Biochemist: What is the target, and where does the nanobody sit on it? These are the sequences, each numbered sequentially rather than by an antibody scheme.

Target: MTLSKSDLSQFYGTTAYHPWSILFRNMFLTDGAKHVAEEGNAYWLMDAIASHQPDCLKHQMLREIQFWKLERKGNGAVLTCKKDSGHKPTVRQEIEFTDFPLDEIALYVAPIDDRRYVIMLPTEN

Starting nanobody: QVQLQESGGGLVQAGGSLRLSCAASGTSIIFYDVGWYRQAPGKERELVAGISHTGVIIYADSVKSRFTISRDNAKNTVYLQMNSLKPEDTAVYYCAAQDPRDPYIEYWGQGTQVTVSS

Predicted complex (target, then binder):
């Protein structure tokens, strides 16, 4: 499986909201996010983002949009969620080991409706 | 073929405990996301507890601190320890499993009845 930055630039919208997990039924992926999960062998990243949602959704700003970033650090990575670009992360998770193929990736989480949320690439806004 | 068999349900008084087991065959459950769902009469099926293939554990708010999910890889079994049971915990409990590499397929057990009397 091979994920590249050029693949990500091709996603501007989505054809559907894709479920992926029996553990996170209120969470969906756009076409671009699904591509990352499949080609980057990164369903674990989508699971990690979803697992933080009970805590994230306690914050009003994070119910409107969430700014997620995964950044490689040595053999591992740091996963963060911010309310906006000017704030300290609301979530910071250190990941000891990963083979994620890119040095970094940004993902947004946004509501579909009152109860459902979608993980997307920034270009799919 | 992946098959899931629940066991451990029954009748128990409020405040009591039960341990549910979900024994898997046809695959090693260590590579699967596994969840316990429940459905009370007239209600929608709801996730109670889950354990991901990477070890992430989640609980519904209504059972947090009272229920514990665990996995025994040697027995290929996932457990749900249910303590401090309440009448509102009465439901059919289902085990579900999913290979994260093939999210289109969900495997479900037949369910086990848990009844909590007051």
């Amino acid at each position: 499986m091979t994920l590249s930055k050029s693949d990500l630039s091709q996603f501007y919208g989505t054809t559907a909201y894709h479920p992926w997990s029996i553990l996170f039924r209120n969470m969906f992926l756009t076409d671009g996010a699904k591509h990352v999960a499949e080609e980057g062998n990164a369903y674990w990243l989508m699971d990690a983002i979803a697992s933080h949602q009970p805590d994230c959704l306690k914050h009003q700003m994070l119910r409107e949009i969430q700014f997620w970033k995964l950044e490689r650090k040595g053999n591992g990575a740091v996963l963060t969620c911010k309310k906006d670009s000017g704030h300290k992360p609301t979530v910071r998770q250190e990941i000891e080991f990963t083979d994620f193929p890119l040095d970094e990736i940004a993902l947004y989480v946004a509501p579909i409706d009152d109860r459902r949320y979608v993980i997307m690439l920034p270009t799919e806004n | 073929q992946v098959q899931l068999q629940e066991s451990g349900g029954g009748l128990v008084q409020a405040g009591g405990s039960l341990r549910l087991s979900c024994a898997a065959s046809g695959t090693s459950i260590i590579f699967y996301d596994v969840g316990w769902y429940r459905q009370a009469p007239g209600k929608e099926r709801e996730l109670v507890a889950g354990i991901s293939h990477t070890g992430v554990i989640i609980y519904a708010d209504s059972v947090k601190s009272r229920f514990t999910i665990s996995r025994d890889n040697a027995k290929n079994t996932v457990y749900l320890q249910m303590n401090s049971l309440k009448p509102e915990d009465t439901a059919v409990y289902y085990c579900a499993a999913q290979d994260p590499r093939d999210p289109y397929i969900e495997y479900w057990g037949q369910g086990t009845q848990v009844t909590v009397s007051s």

Structural biologist: It is a DUF6876 domain-containing protein. Its site combines a largely hydrophobic loop, P19 to R25, with helical residues Y43, W44, D47, A48, S51 and K58. Every structure here is computed, and every binding outcome is inferred from those structures, not measured.

Biochemist: In the first round, is binding lost with the nanobody mutations H53K/T54V/A97F?

Structural biologist: Yes, predicted binding declines. In CDR2, V54 settles against target W44, which threonine only grazes, while K53 loses histidine's faint contact with target D47. CDR3 position 97 stays at the fringe of target I22. These contacts don't identify a culprit. The starting sequence remains the working design.

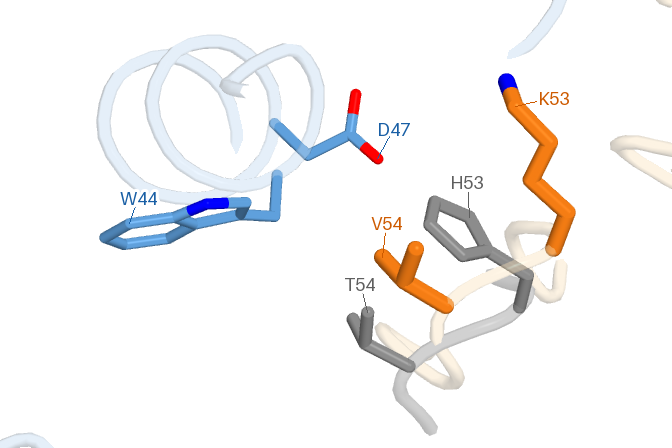
T54V and H53K beside target W44 and D47, with old side chains gray, new ones orange and target residues blue. Here and below, any dashes link polar atoms that lie close in one sampled model; the text counts only contacts that most of the models share.

Biochemist: If we swap in V56Y/P100K, does the binder hold on any differently?

Structural biologist: Yes, it is predicted to hold on better, so both carry forward. In CDR2, V56 only brushes target S51, whereas Y56 lies against target F24 and S51 and hydrogen-bonds to the latter's backbone. In CDR3, P100 skims target Y43, whereas K100 forms a salt bridge with target D47. Either added burial or charge pairing could explain the gain.

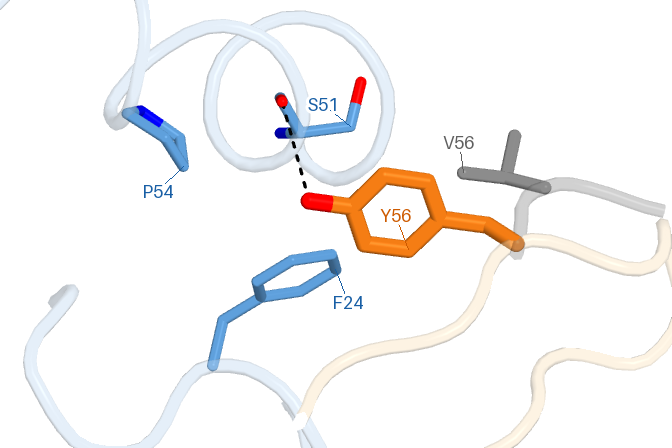
V56Y with target F24, S51 and P54.

Biochemist: Does Y56V/Q98S/R101E favour binding or disfavour it?

Structural biologist: The prediction favours it, and this becomes the working design. The restored V56 trades tyrosine's contacts for target D47. In CDR3, S98 keeps glutamine's hydrogen bond to the target backbone at I22, but not at W20, and position 101 makes no lasting contact either way. Binder D33 and S52 gain hydrogen bonds to target S21 and D47 respectively, though the K100 salt bridge goes. Smaller side chains may let the loops settle differently.

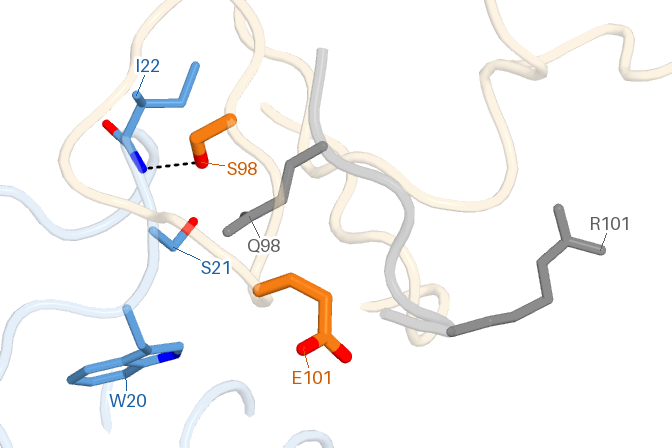
Q98S and R101E with target W20, S21 and I22.

Biochemist: Should I expect V56K/I58V/A96Q to boost binding?

Structural biologist: No, expect a steep decline, so none is kept. Beforehand, binder V56 meets target D47, I58 covers target L23, F24 and S51, and A96 grazes target I22. The variant cannot be placed reliably, so its contacts are unknown. Trimming a hydrophobic contact while adding long polar side chains may spoil the fit.

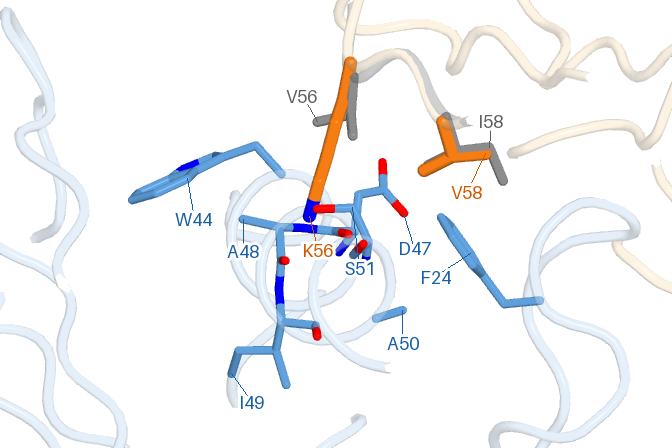
I58V and V56K laid onto the earlier design's pose, with target residues including F24, D47 and S51.

Biochemist: Is binding lost with D33Q/Y104R?

Structural biologist: Yes, modelled binding declines, and both are dropped. In CDR1, Q33 removes a negative charge near target D47 but loses aspartate's hydrogen bond to target S21. In CDR3, R104 hardly reaches target P19, where tyrosine rests. Binder S98 also loses its bond to the target backbone. These losses may outweigh any relief from repulsion.

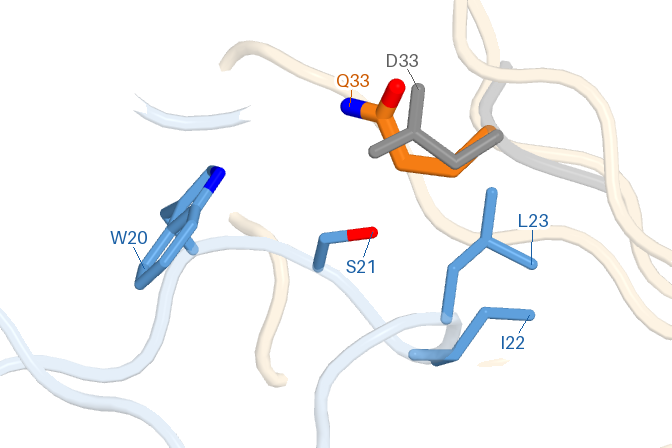
D33Q with target W20, S21, I22 and L23.

Biochemist: With H53S swapped in, does the binder's hold change?

Structural biologist: Yes, its predicted hold improves, and S53 joins the working design. Histidine only skims target Y43, and serine has no steady partner. However, binder K100 regains its salt bridge with target D47 and leans on target W20. The benefit seems indirect, perhaps because removing the ring gives the lysine room.

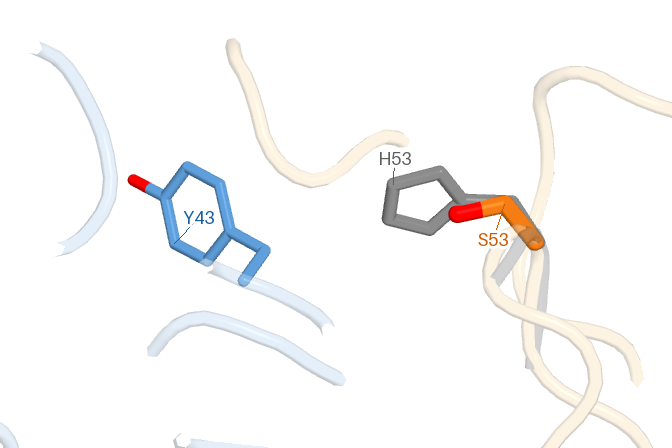
H53S with target Y43.

Biochemist: Does T54W/S98L favour binding or disfavour it?

Structural biologist: It strongly disfavours predicted binding, so neither stays. Binder T54 nestles against target Y43 and W44 and hydrogen-bonds to target D47; tryptophan keeps only the W44 contact. L98 still touches target I22, but its side chain cannot bond to the backbone as serine's does. Binder P103 also leaves target P19. Hydrophobic bulk seems a poor substitute for these hydroxyls.

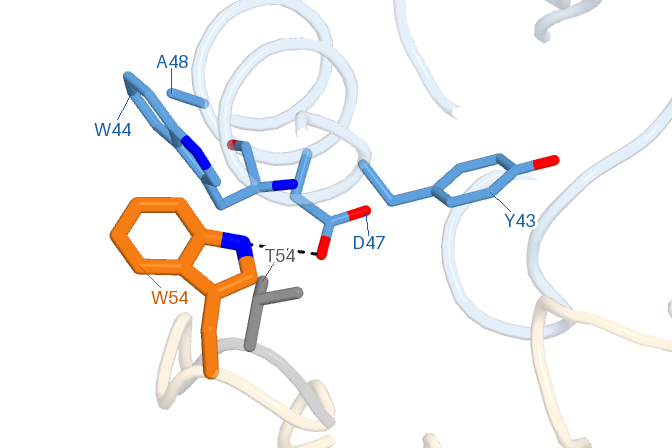
T54W with target Y43, W44, D47 and A48.

Biochemist: Should I expect a boost from A97F/S98L?

Structural biologist: No, expect a decline; the working design stands. F97, like alanine, scarcely meets target I22. L98 again lacks the backbone hydrogen bond, and binder I58 slips off target S51. The missing bond is a plausible cause, but A97F also appears in the first round's decline, so I can't separate them.

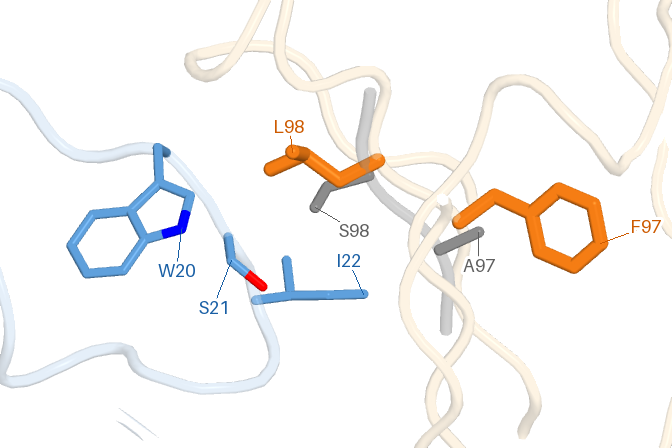
S98L and A97F with target W20, S21 and I22.

Biochemist: Is binding lost with A97K?

Structural biologist: No, it's preserved in the prediction, though lysine isn't adopted. Either side chain only brushes target I22, which may explain the tolerance. The hydrogen bond from binder framework Y37 to target R25 disappears without evident cost.

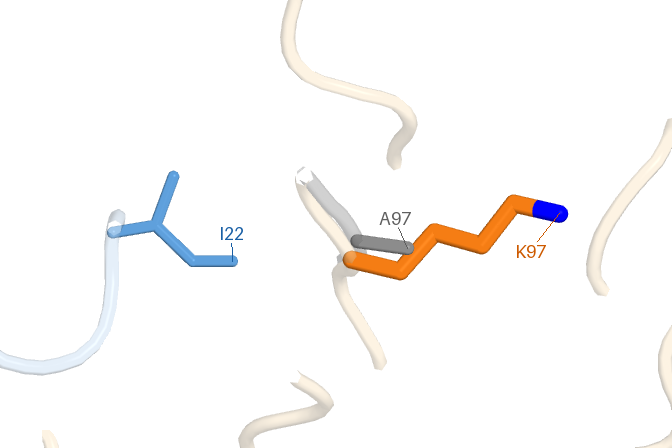
A97K with target I22.

Biochemist: If we swap in I51L, does the binder hold on any differently?

Structural biologist: Not really; the computed hold is much the same, so I51 stays. Both isomers sit at the edge of target L23. Elsewhere, gains such as a salt bridge from binder E44 to target R115 may offset losses such as binder I58's contact with target L23.

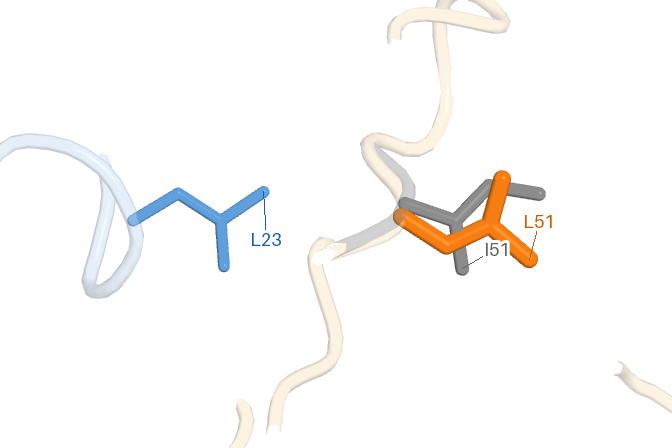
I51L with target L23.

Biochemist: Does V34I/S98K favour binding or disfavour it?

Structural biologist: The prediction disfavours it, and neither is kept. CDR1 position 34 remains marginal to target L23. K98 touches target I22 but loses the backbone hydrogen bond, while binder P103 and Y104 lose their contacts with the target's P19–W20 stretch. The long lysine may unsettle CDR3, although it isn't tested alone.

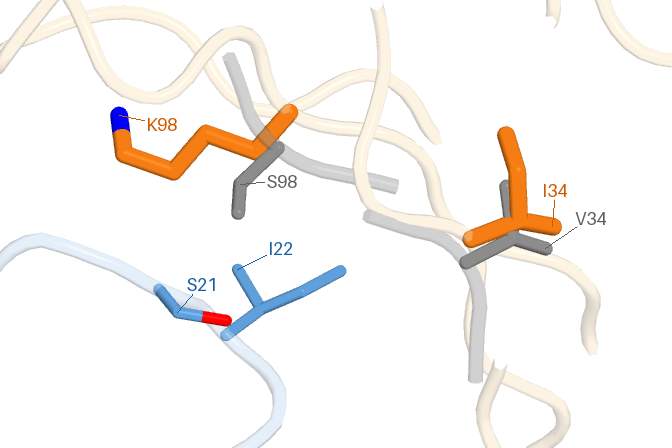
S98K and V34I with target S21 and I22.

Biochemist: Should I expect V56N/A96Y/P103W to boost binding?

Structural biologist: No, expect a large decline, leaving the working design unchanged. Each keeps its old partners and reaches further: N56 to target A48, Y96 to target L23, and W103 to target I22. Yet binder I58 loses target L23 and S51, and binder T54 loses target Y43. The added bulk may displace better-fitting contacts.

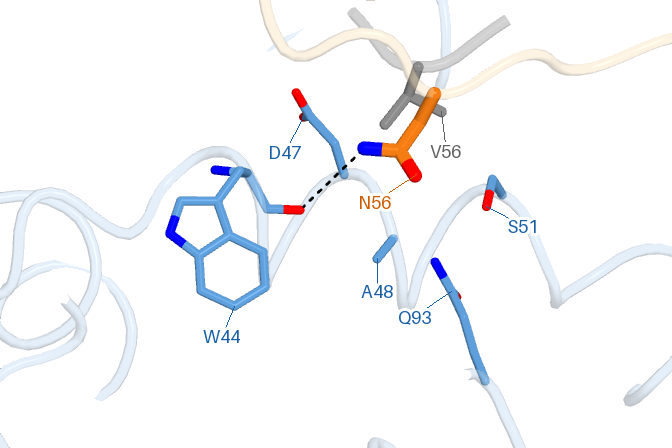
V56N with target W44, D47, A48, S51 and Q93.

Biochemist: Is binding lost with S52A/S98D?

Structural biologist: No, predicted binding is preserved, but the pair isn't carried forward. A52 gives up serine's hydrogen bond to target D47. D98 retains a hydrogen bond to the target's I22 backbone and adds contact with target S21. Either the bond from position 52 is dispensable, or aspartate compensates.

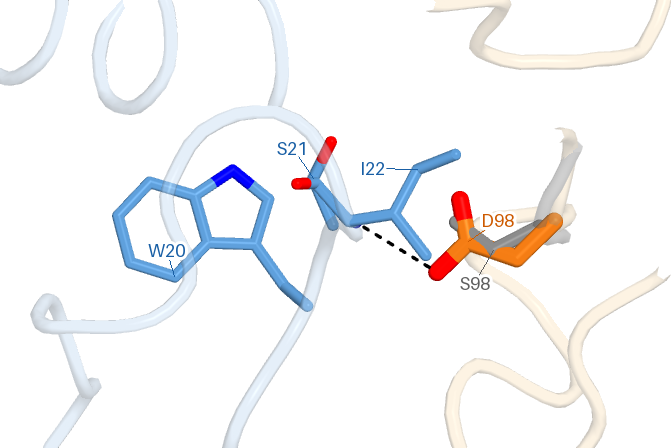
S98D with target W20, S21 and I22.

Biochemist: Does swapping in D33S/S52G change the binder's hold?

Structural biologist: Yes, its modelled hold weakens, so both are dropped. S33 keeps contact with target L23 but loses the hydrogen bond to target S21, and G52 loses the one to target D47. Binder K100 also leaves target W20. Alongside the D33Q round, this suggests aspartate matters, though glycine could also loosen CDR2.

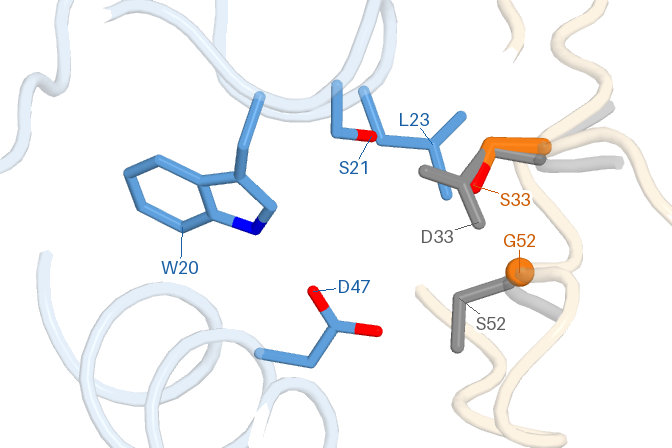
D33S and S52G with target W20, S21, L23 and D47.

Biochemist: Does S52H favour binding or disfavour it?

Structural biologist: It disfavours predicted binding, so serine stays. Histidine still hydrogen-bonds to target D47 and adds contact with target L23 and F24. But the pose shifts, and binder D33 and Y37 lose their hydrogen bonds to target S21 and R25 respectively. The ring probably needs more room than this position offers.

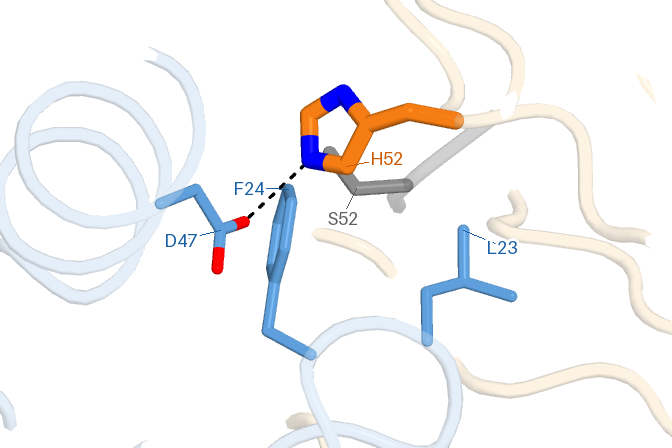
S52H with target L23, F24 and D47.

Biochemist: Which design comes out best overall?

Structural biologist: The one carrying H53S/Q98S/P100K/R101E. It is predicted to bind far better than the start, with a confidently modelled interface.

Final nanobody: QVQLQESGGGLVQAGGSLRLSCAASGTSIIFYDVGWYRQAPGKERELVAGISSTGVIIYADSVKSRFTISRDNAKNTVYLQMNSLKPEDTAVYYCAASDKEDPYIEYWGQGTQVTVSS

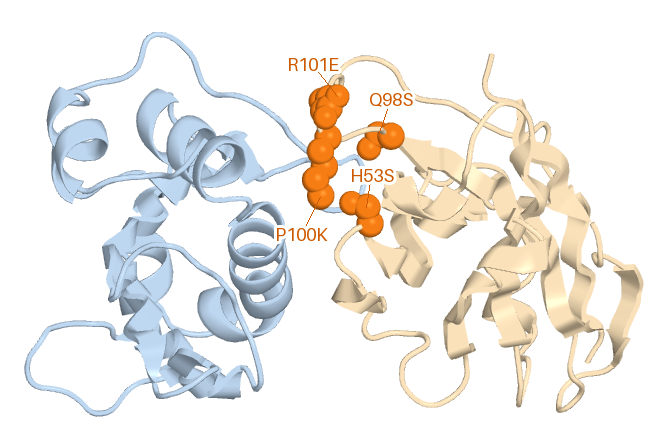
The final complex, with the target pale blue, the binder pale orange and side chains that differ from the start as orange spheres.

Biochemist: So what does this target want from a binder?

Structural biologist: Along the target loop, the predictions favour hydrophobic cover with well-placed polar groups. Binder L47 and I58 cover target L23, with I58 extending to target F24, while binder P103 and Y104 rest on target P19. Binder D33 hydrogen-bonds to target S21, and binder E106 pairs with target R25. The target's I22 backbone bonds to binder Y37 and position 98, where serine or aspartate seems to suit.

Around target D47, they favour a positive K100 and compact CDR2 residues on the binder: S52, S53, a hydrogen-bonding T54 and V56. Of the retained mutations, only H53S shows its predicted benefit alone.

They argue against histidine at binder position 52 and, from combined mutations only, against tryptophan at 54, leucine or lysine at 98, replacing D33, or disturbing I58's contacts. Extra contact from a larger side chain is no assurance of better predicted binding if its neighbours lose their fit.